Target, an archaeal HicA family toxin from a type II toxin-antitoxin system: MKIRKIRSALNSKGFERTEGSKHEIYSMRVDGRVAVSTVLSRGSSRRETGKKLISKMAKQLQMSNQQFIDYIDCAYTFEEYYHFIKENYVHE

Starting nanobody: QVQLQESGGGLVQAGGSLRLSCAVSGIFSEINFIYWYRQAPGKQRELVAIIVGSDITFYADSAKGRFTISRDNTKNTVYLQMDNLKPEDTAVYYCNAPLRLRSYWGQGTQVTVSS

Structure prediction before any mutation:
């Protein structure tokens, strides 16, 4: 899948973007606190993702590789993911 | 288990510098994202800087050009070098590490910048 598709899905499905000059951070909050984050390089939006990038992003987001793919493809919904995050998130 | 402890705060005159440290105990190598936040009296906690891995950095607009975040894996420590300090930088500074759906926070270090 193209990195542009990943970026588009993260922007529309509950992630907040923090912009840097070379990278972007996407974060999802629970009770005002960052629960998970992932990072993308800015200069790669037209490239196809490799298995290594998918695995790294999935690990950072507490997803399996297939869950990450399904999240981008809208088969794993924001509501399902947020429920998982909310149920498992621990302050402190 | 992870514990964070900030140090290096204090009283400094405007234009001065401080270096804050965030010492990490536990599994430092699994911590990829480390954040610095600050909170002034009566204000909400705000992001200052982020380091991802060893050298991917992000700064809030208020910190750009004056603050530098860095990481020393041999000392299990993240630093915030604060230069050209201003009275509006007065706040309690916190480091934060989200990992495995937990958010680890230090107790904070006070920075006071006098005019």
């Amino acid at each position: 899948m193209k990195i542009r598709k990943i970026r588009s899905a993260l922007n529309s499905k509950g992630f907040e973007r923090t912009e840097g000059s070379k990278h972007e951070i996407y974060s999802m909050r629970v009770d005002g606190r960052v629960a998970v984050s992932t990072v993308l390089s800015r200069g790669s939006s037209r490239r196809e993702t490799g298995k290594k990038l998918i695995s790294k992003m999935a690990k950072q987001l507490q997803m399996s590789n297939q869950q990450f793919i399904d999240y981008i493809d809208c088969a794993y919904t924001f509501e399902e993911y947020y429920h998982f995050i909310k149920e498992n998130y621990v302050h402190e | 288990q992870v514990q964070l402890q900030e140090s290096g705060g204090g009283l400094v005159q405007a234009g001065g510098s401080l270096r804050l440290s965030c010492a990490v105990s536990g599994i430092f190598s699994e911590i990829n994202f480390i954040y610095w936040y600050r909170q002034a009296p009566g204000k909400q906690r705000e992001l200052v800087a982020i380091i991802v891995g060893s050298d991917i950095t992000f700064y809030a607009d208020s910190a750009k050009g004056r603050f530098t975040i860095s990481r020393d894996n041999t000392k299990n420590t993240v630093y915030l070098q604060m230069d050209n300090l201003k009275p509006e930088d007065t706040a309690v500074y916190y480091c934060n590490a989200p990992l495995r759906l937990r958010s680890y926070w230090g107790q904070g270090t006070q920075v006071t910048v006098s005019s």

The site spans target strands (including T18, I25 and V34 through V39), helices (Q60, F84, I85 and N88) and loops (Q62, Y89 and V90). The binder's CDR1 and CDR2 lie mainly against the strands, while CDR3 reaches the F84 to V90 stretch. Nanobody residues are numbered sequentially, without an antibody scheme.

All structures and outcomes here come from computation, not experiment. Each mutant is compared with the parent, the best design up to that point.

## Mutant 1: I56G

I56G, in the binder's CDR2, ranks about level with the parent. Isoleucine rests against target H23, whereas glycine only grazes S21 and H23. Binder F33 and F58 lose some contacts, but D55 gains a salt bridge to target K22, which may compensate. The parent keeps I56.

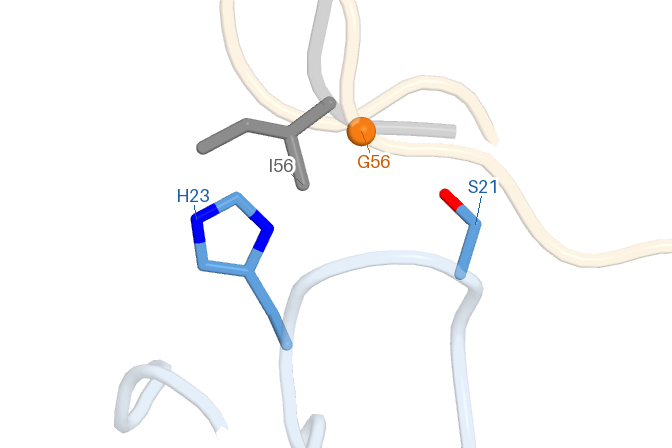
I56G beside target S21 and H23, with the old side chain in gray, the new in orange and the target's residues in blue. Dashes in these pictures mark polar contacts in a single prediction; the discussion ignores those that don't recur across predictions.

## Mutant 2: Y35L

Y35L, in CDR1, comes out behind in the prediction. Tyrosine hydrogen-bonds to target S37, while leucine touches V34 instead. The mutation removes both a hydroxyl and an aromatic ring, so this comparison alone cannot say which matters. Y35 stays.

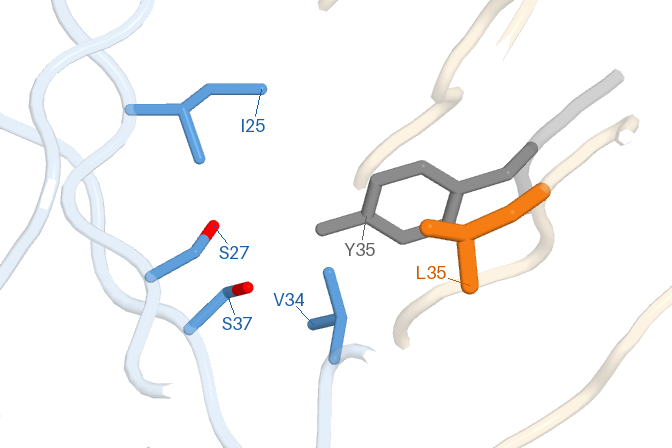
Y35L with target I25, S27, V34 and S37.

## Mutant 3: L101M

L101M, in CDR3, ranks far worse. Leucine nestles among target Q62, F84, I85 and N88, and its backbone hydrogen-bonds to that of V90. With methionine, the model cannot place the binder reliably. Both residues are hydrophobic, so leucine's branched shape may be what suits this pocket.

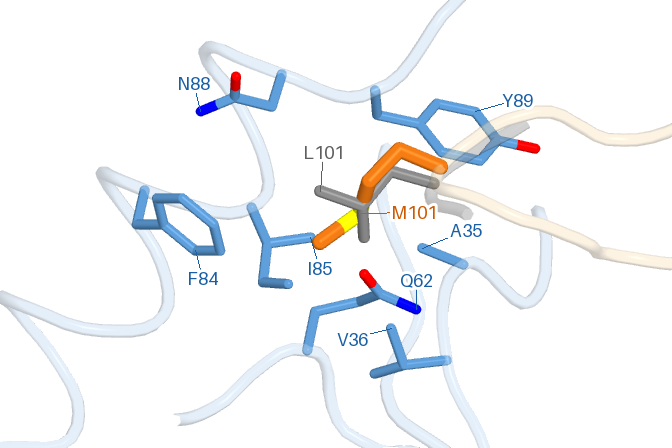
L101M with target residues including Q62, F84, I85 and N88.

## Mutant 4: N32E

The CDR1 mutation N32E is expected to help. Asparagine hardly reaches target Q60, but the longer glutamate lies against it and forms a hydrogen bond. Binder F33 and V52 also pick up target V39, although V52 leaves I25, so the benefit may extend beyond the new bond. This mutant becomes the parent.

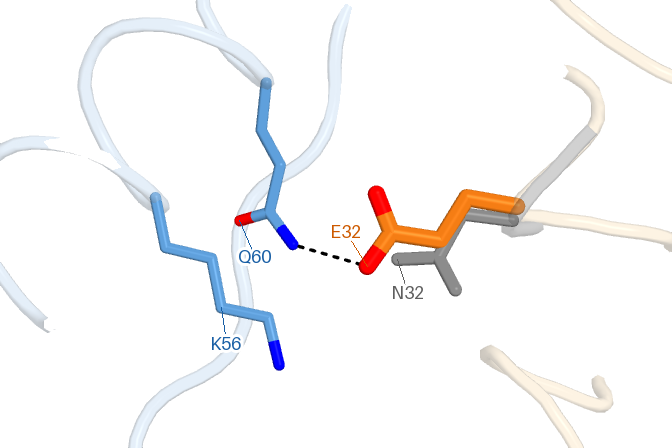
N32E near target K56 and Q60.

## Mutant 5: I50V

With I50V in CDR2, the design ranks worse. Both side chains touch target I25, and binder R102 even gains a salt bridge to target E92. Valine is one carbon smaller and may fill the space less snugly, though the contacts themselves show no loss. I50 is retained.

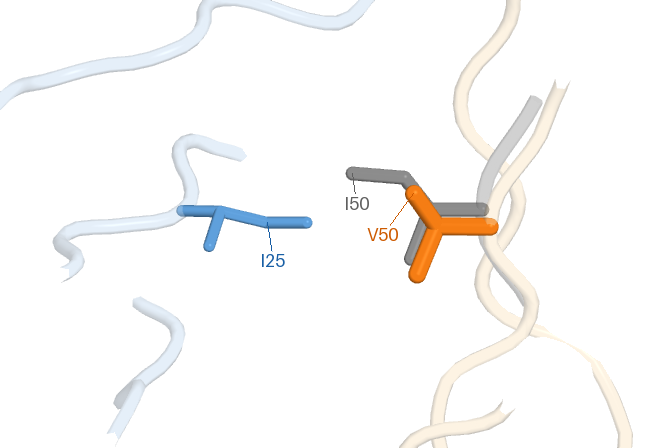
I50V beside target I25.

## Mutant 6: L101I

L101I is expected to hurt. Isoleucine keeps all of leucine's partners in this parent, target Q62, F84, I85, N88 and Y89, along with the backbone bond to V90. A few contacts even appear elsewhere. The contacts leave the decline unexplained, but branching closer to the backbone could spoil the fit.

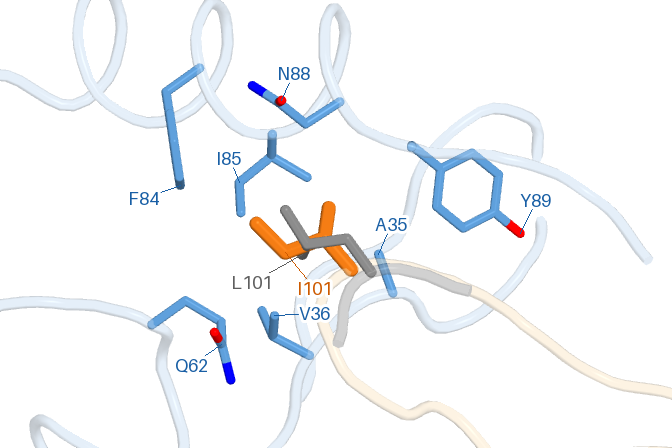
L101I with target residues including Q62, F84, I85 and Y89.

## Mutant 7: E32D

E32D makes no clear difference to the ranking. The shorter aspartate still hydrogen-bonds to target Q60 but no longer lies against it, and binder F33 and V52 let go of target V39. Glutamate's extra length thus seems dispensable. The parent keeps E32.

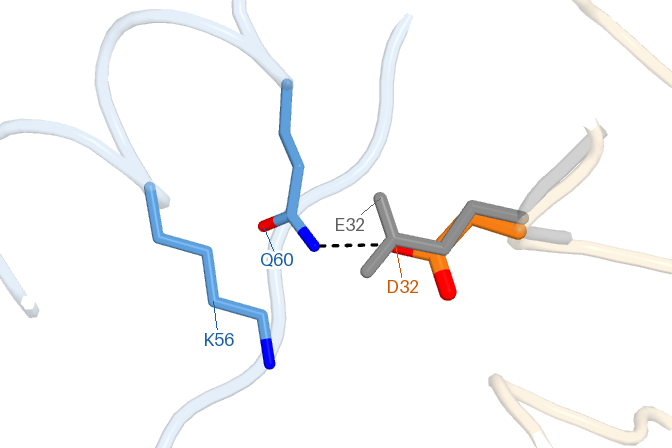
E32D near target K56 and Q60.

## Mutant 8: L101F

L101F falls behind the parent in the prediction. Phenylalanine preserves the backbone bond to target V90 and meets Q62, F84, I85 and N88, but loses Y89. A flat, rigid ring probably fits less well in a space that accommodates leucine.

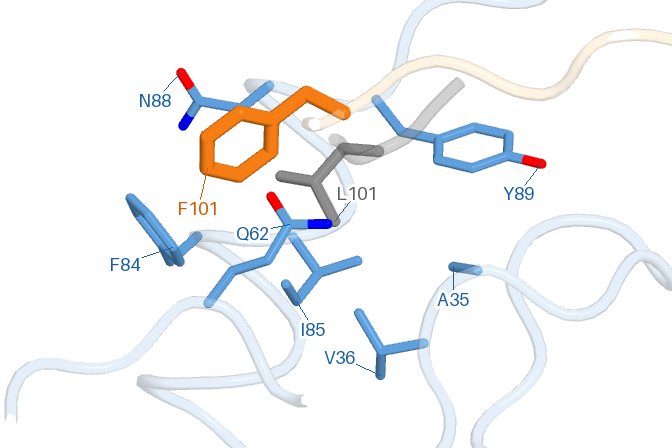
L101F with target residues including F84, I85, N88 and Y89.

## Mutant 9: E32T

The ranking is essentially unchanged by E32T. Threonine only brushes target Q60 and loses the hydrogen bond. Elsewhere, binder V52 and L101 gain contact with target I25 and A35, while binder W105 leaves R33. Neither the bond to Q60 nor a negative charge appears essential here. E32 remains.

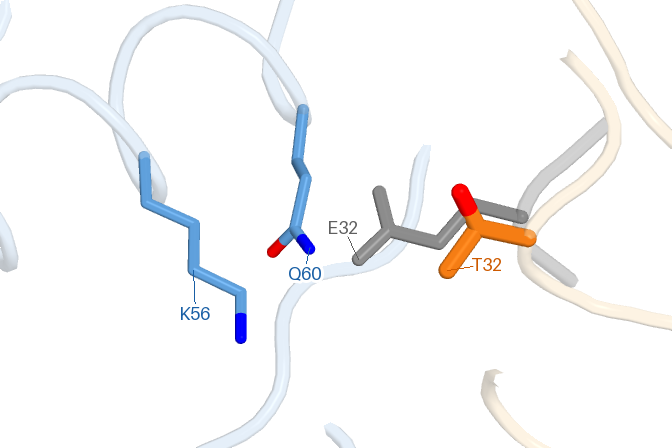
E32T near target K56 and Q60.

## Mutant 10: S103V

S103V, in CDR3, ranks worse. Like serine, valine sits against target Y89, and it adds backbone hydrogen bonds with V90 and E92. These contacts do not account for the result, a reminder that more hydrogen bonds need not mean a better design. S103 stays.

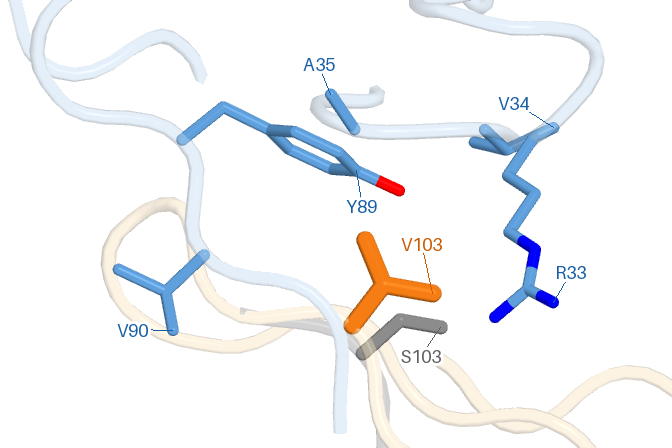
S103V with target residues including V34, Y89 and V90.

## Mutant 11: F33M

F33M, in CDR1, comes out far behind in the prediction. Phenylalanine spans target I25, S37, T38, V39 and Q60, whereas methionine holds only S37 and Q60. A broad ring can cover neighboring strands together, which a slender, flexible chain apparently cannot do here. F33 is kept.

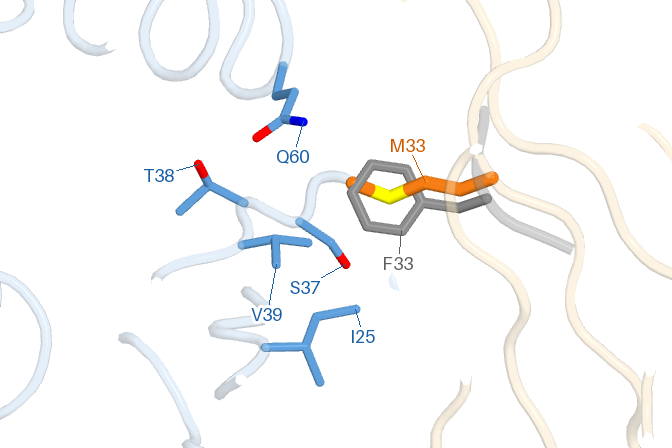
F33M with target I25, S37, T38, V39 and Q60.

## Mutant 12: L101Y

L101Y is expected to hurt badly. No trustworthy binding arrangement emerges, so there are no new contacts to compare with leucine's. Tyrosine brings both bulk and a polar hydroxyl, plausibly a poor match for the pocket by target F84 and I85. Leucine stays, having outranked methionine, isoleucine, phenylalanine and tyrosine.

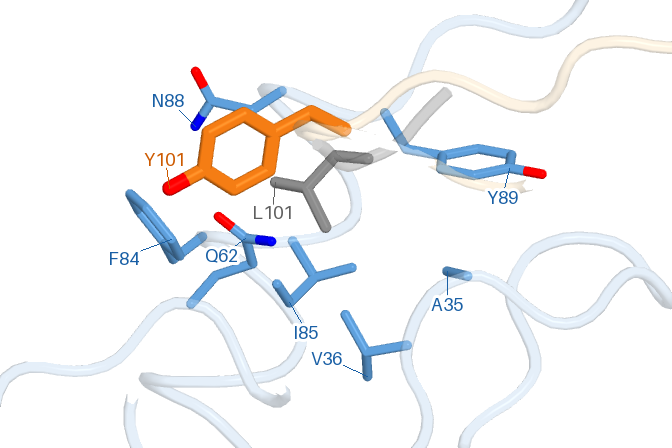
L101Y with target residues including Q62, F84, I85 and N88.

## Mutant 13: F58V

F58V, in CDR2, ranks better. Phenylalanine spreads over target T18, E19, G20, H23, E24 and I25, while valine keeps just T18, G20 and I25. Meanwhile, binder Y35 gains a hydrogen bond to target S27, and binder R102 a salt bridge to E92. The smaller side chain may let the nanobody settle more comfortably against the strands. V58 joins E32 in the new parent.

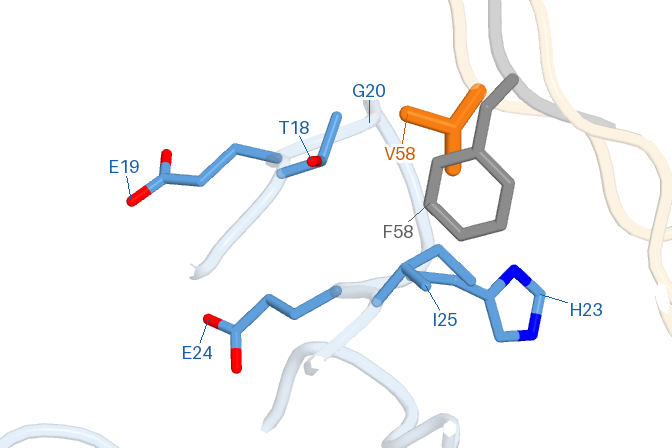
F58V with target T18, E19, G20, H23, E24 and I25.

## Mutant 14: Y35L

On this parent, Y35L ranks far worse. Tyrosine now hydrogen-bonds to target S27 and S37 and rests on V34, while leucine makes no lasting contact with the target. The salt bridge from binder R102 to E92 also disappears. Leucine may simply offer too little reach and surface.

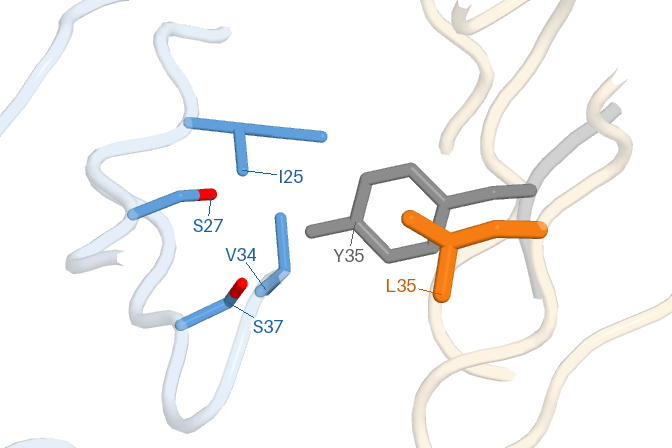
Y35L with target I25, S27, V34 and S37.

## Mutant 15: Y35F

Y35F comes out ahead in the prediction. Phenylalanine stays against target V34, despite giving up the hydrogen bonds to S27 and S37, and binder R102 loses its salt bridge. Taken with the leucine results, this suggests that the ring is what counts. The hydroxyl's bonds may not repay the cost of stripping away its water. F35 is carried forward.

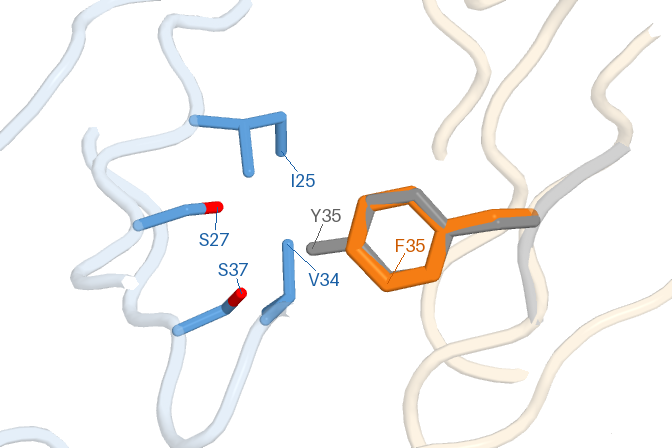
Y35F with target I25, S27, V34 and S37.

## Mutant 16: E32L

The prediction puts E32L behind the parent. Leucine still lies against target Q60 but cannot hydrogen-bond through its side chain. Threonine lost that bond without penalty, so a fully nonpolar group beside glutamine is a likelier problem. Polarity is not the whole story, however, since asparagine also trailed glutamate. E32 stays.

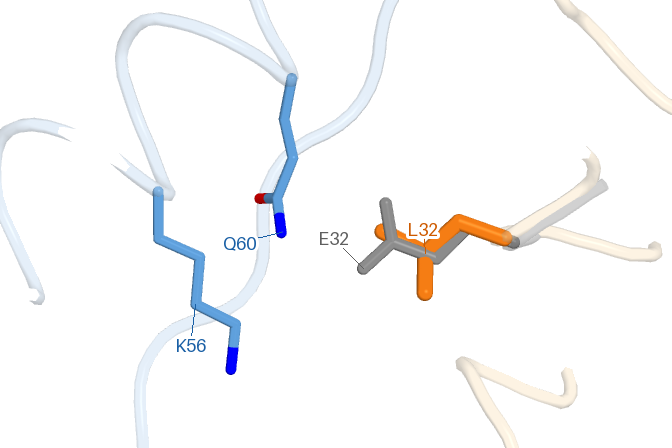
E32L near target K56 and Q60.

## Mutant 17: D55E

D55E, in CDR2, is expected neither to help nor to hurt. Neither acidic side chain stays in touch with the target. Binder I56 gains target V39, and binder R102 regains its salt bridge to E92, without clear benefit. The parent keeps D55.

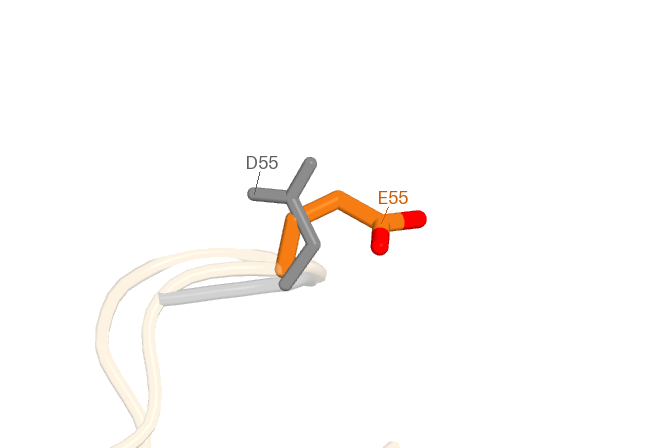
D55E, with no target residue close enough to be drawn.

## Mutant 18: R102S

R102S, in CDR3, ranks worse. Both residues touch target V90, and binder S103 gains a hydrogen bond to the backbone of target V34. Arginine's length or its charge near target E92 could matter, but this parent has no salt bridge there to lose, so the cause is uncertain. R102 is retained.

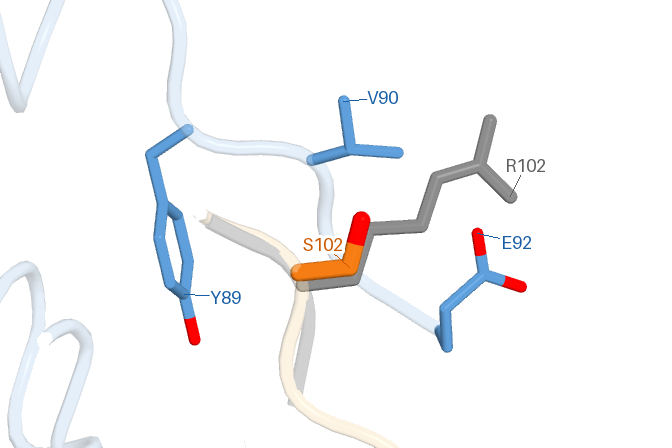
R102S with target Y89, V90 and E92.

## What this target wants

The best design carries N32E, Y35F and F58V. It ranks far better than the start, and its predicted interface is moderately confident.

Final nanobody: QVQLQESGGGLVQAGGSLRLSCAVSGIFSEIEFIFWYRQAPGKQRELVAIIVGSDITVYADSAKGRFTISRDNTKNTVYLQMDNLKPEDTAVYYCNAPLRLRSYWGQGTQVTVSS

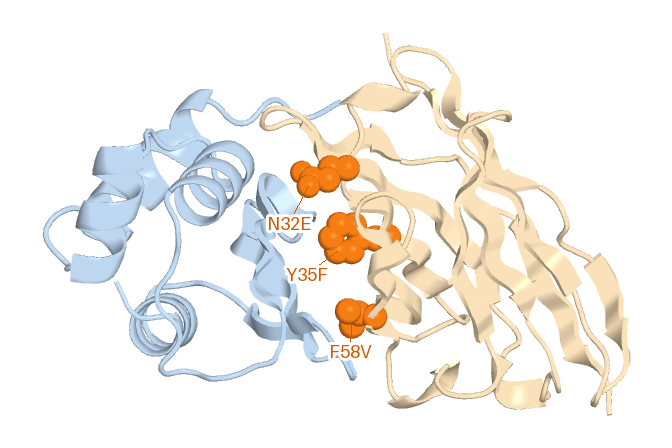
The final complex, with the target in pale blue, the binder in pale orange and the side chains that differ from the start as orange spheres.

The predictions favor a binder built around shape-matched hydrophobic side chains. L101 fills the pocket by target Q62, F84, I85 and N88, with its backbone bonded to V90. F33 covers target I25, S37, T38 and Q60, and F35 rests on V34. Around target T18 and I25, isoleucine is preferred at binder position 50 and the compact valine at 58.

Facing target Q60, binder position 32 does about equally well with glutamate, aspartate or threonine. R102 and S103 are worth keeping beside target V90 and Y89, while positions 55 and 56 tolerate the changes tried.

The predictions argue against replacing L101, even with a similar residue, removing the ring at 33 or 35, or placing leucine at 32. They also give no consistent reward for extra hydrogen bonds or salt bridges.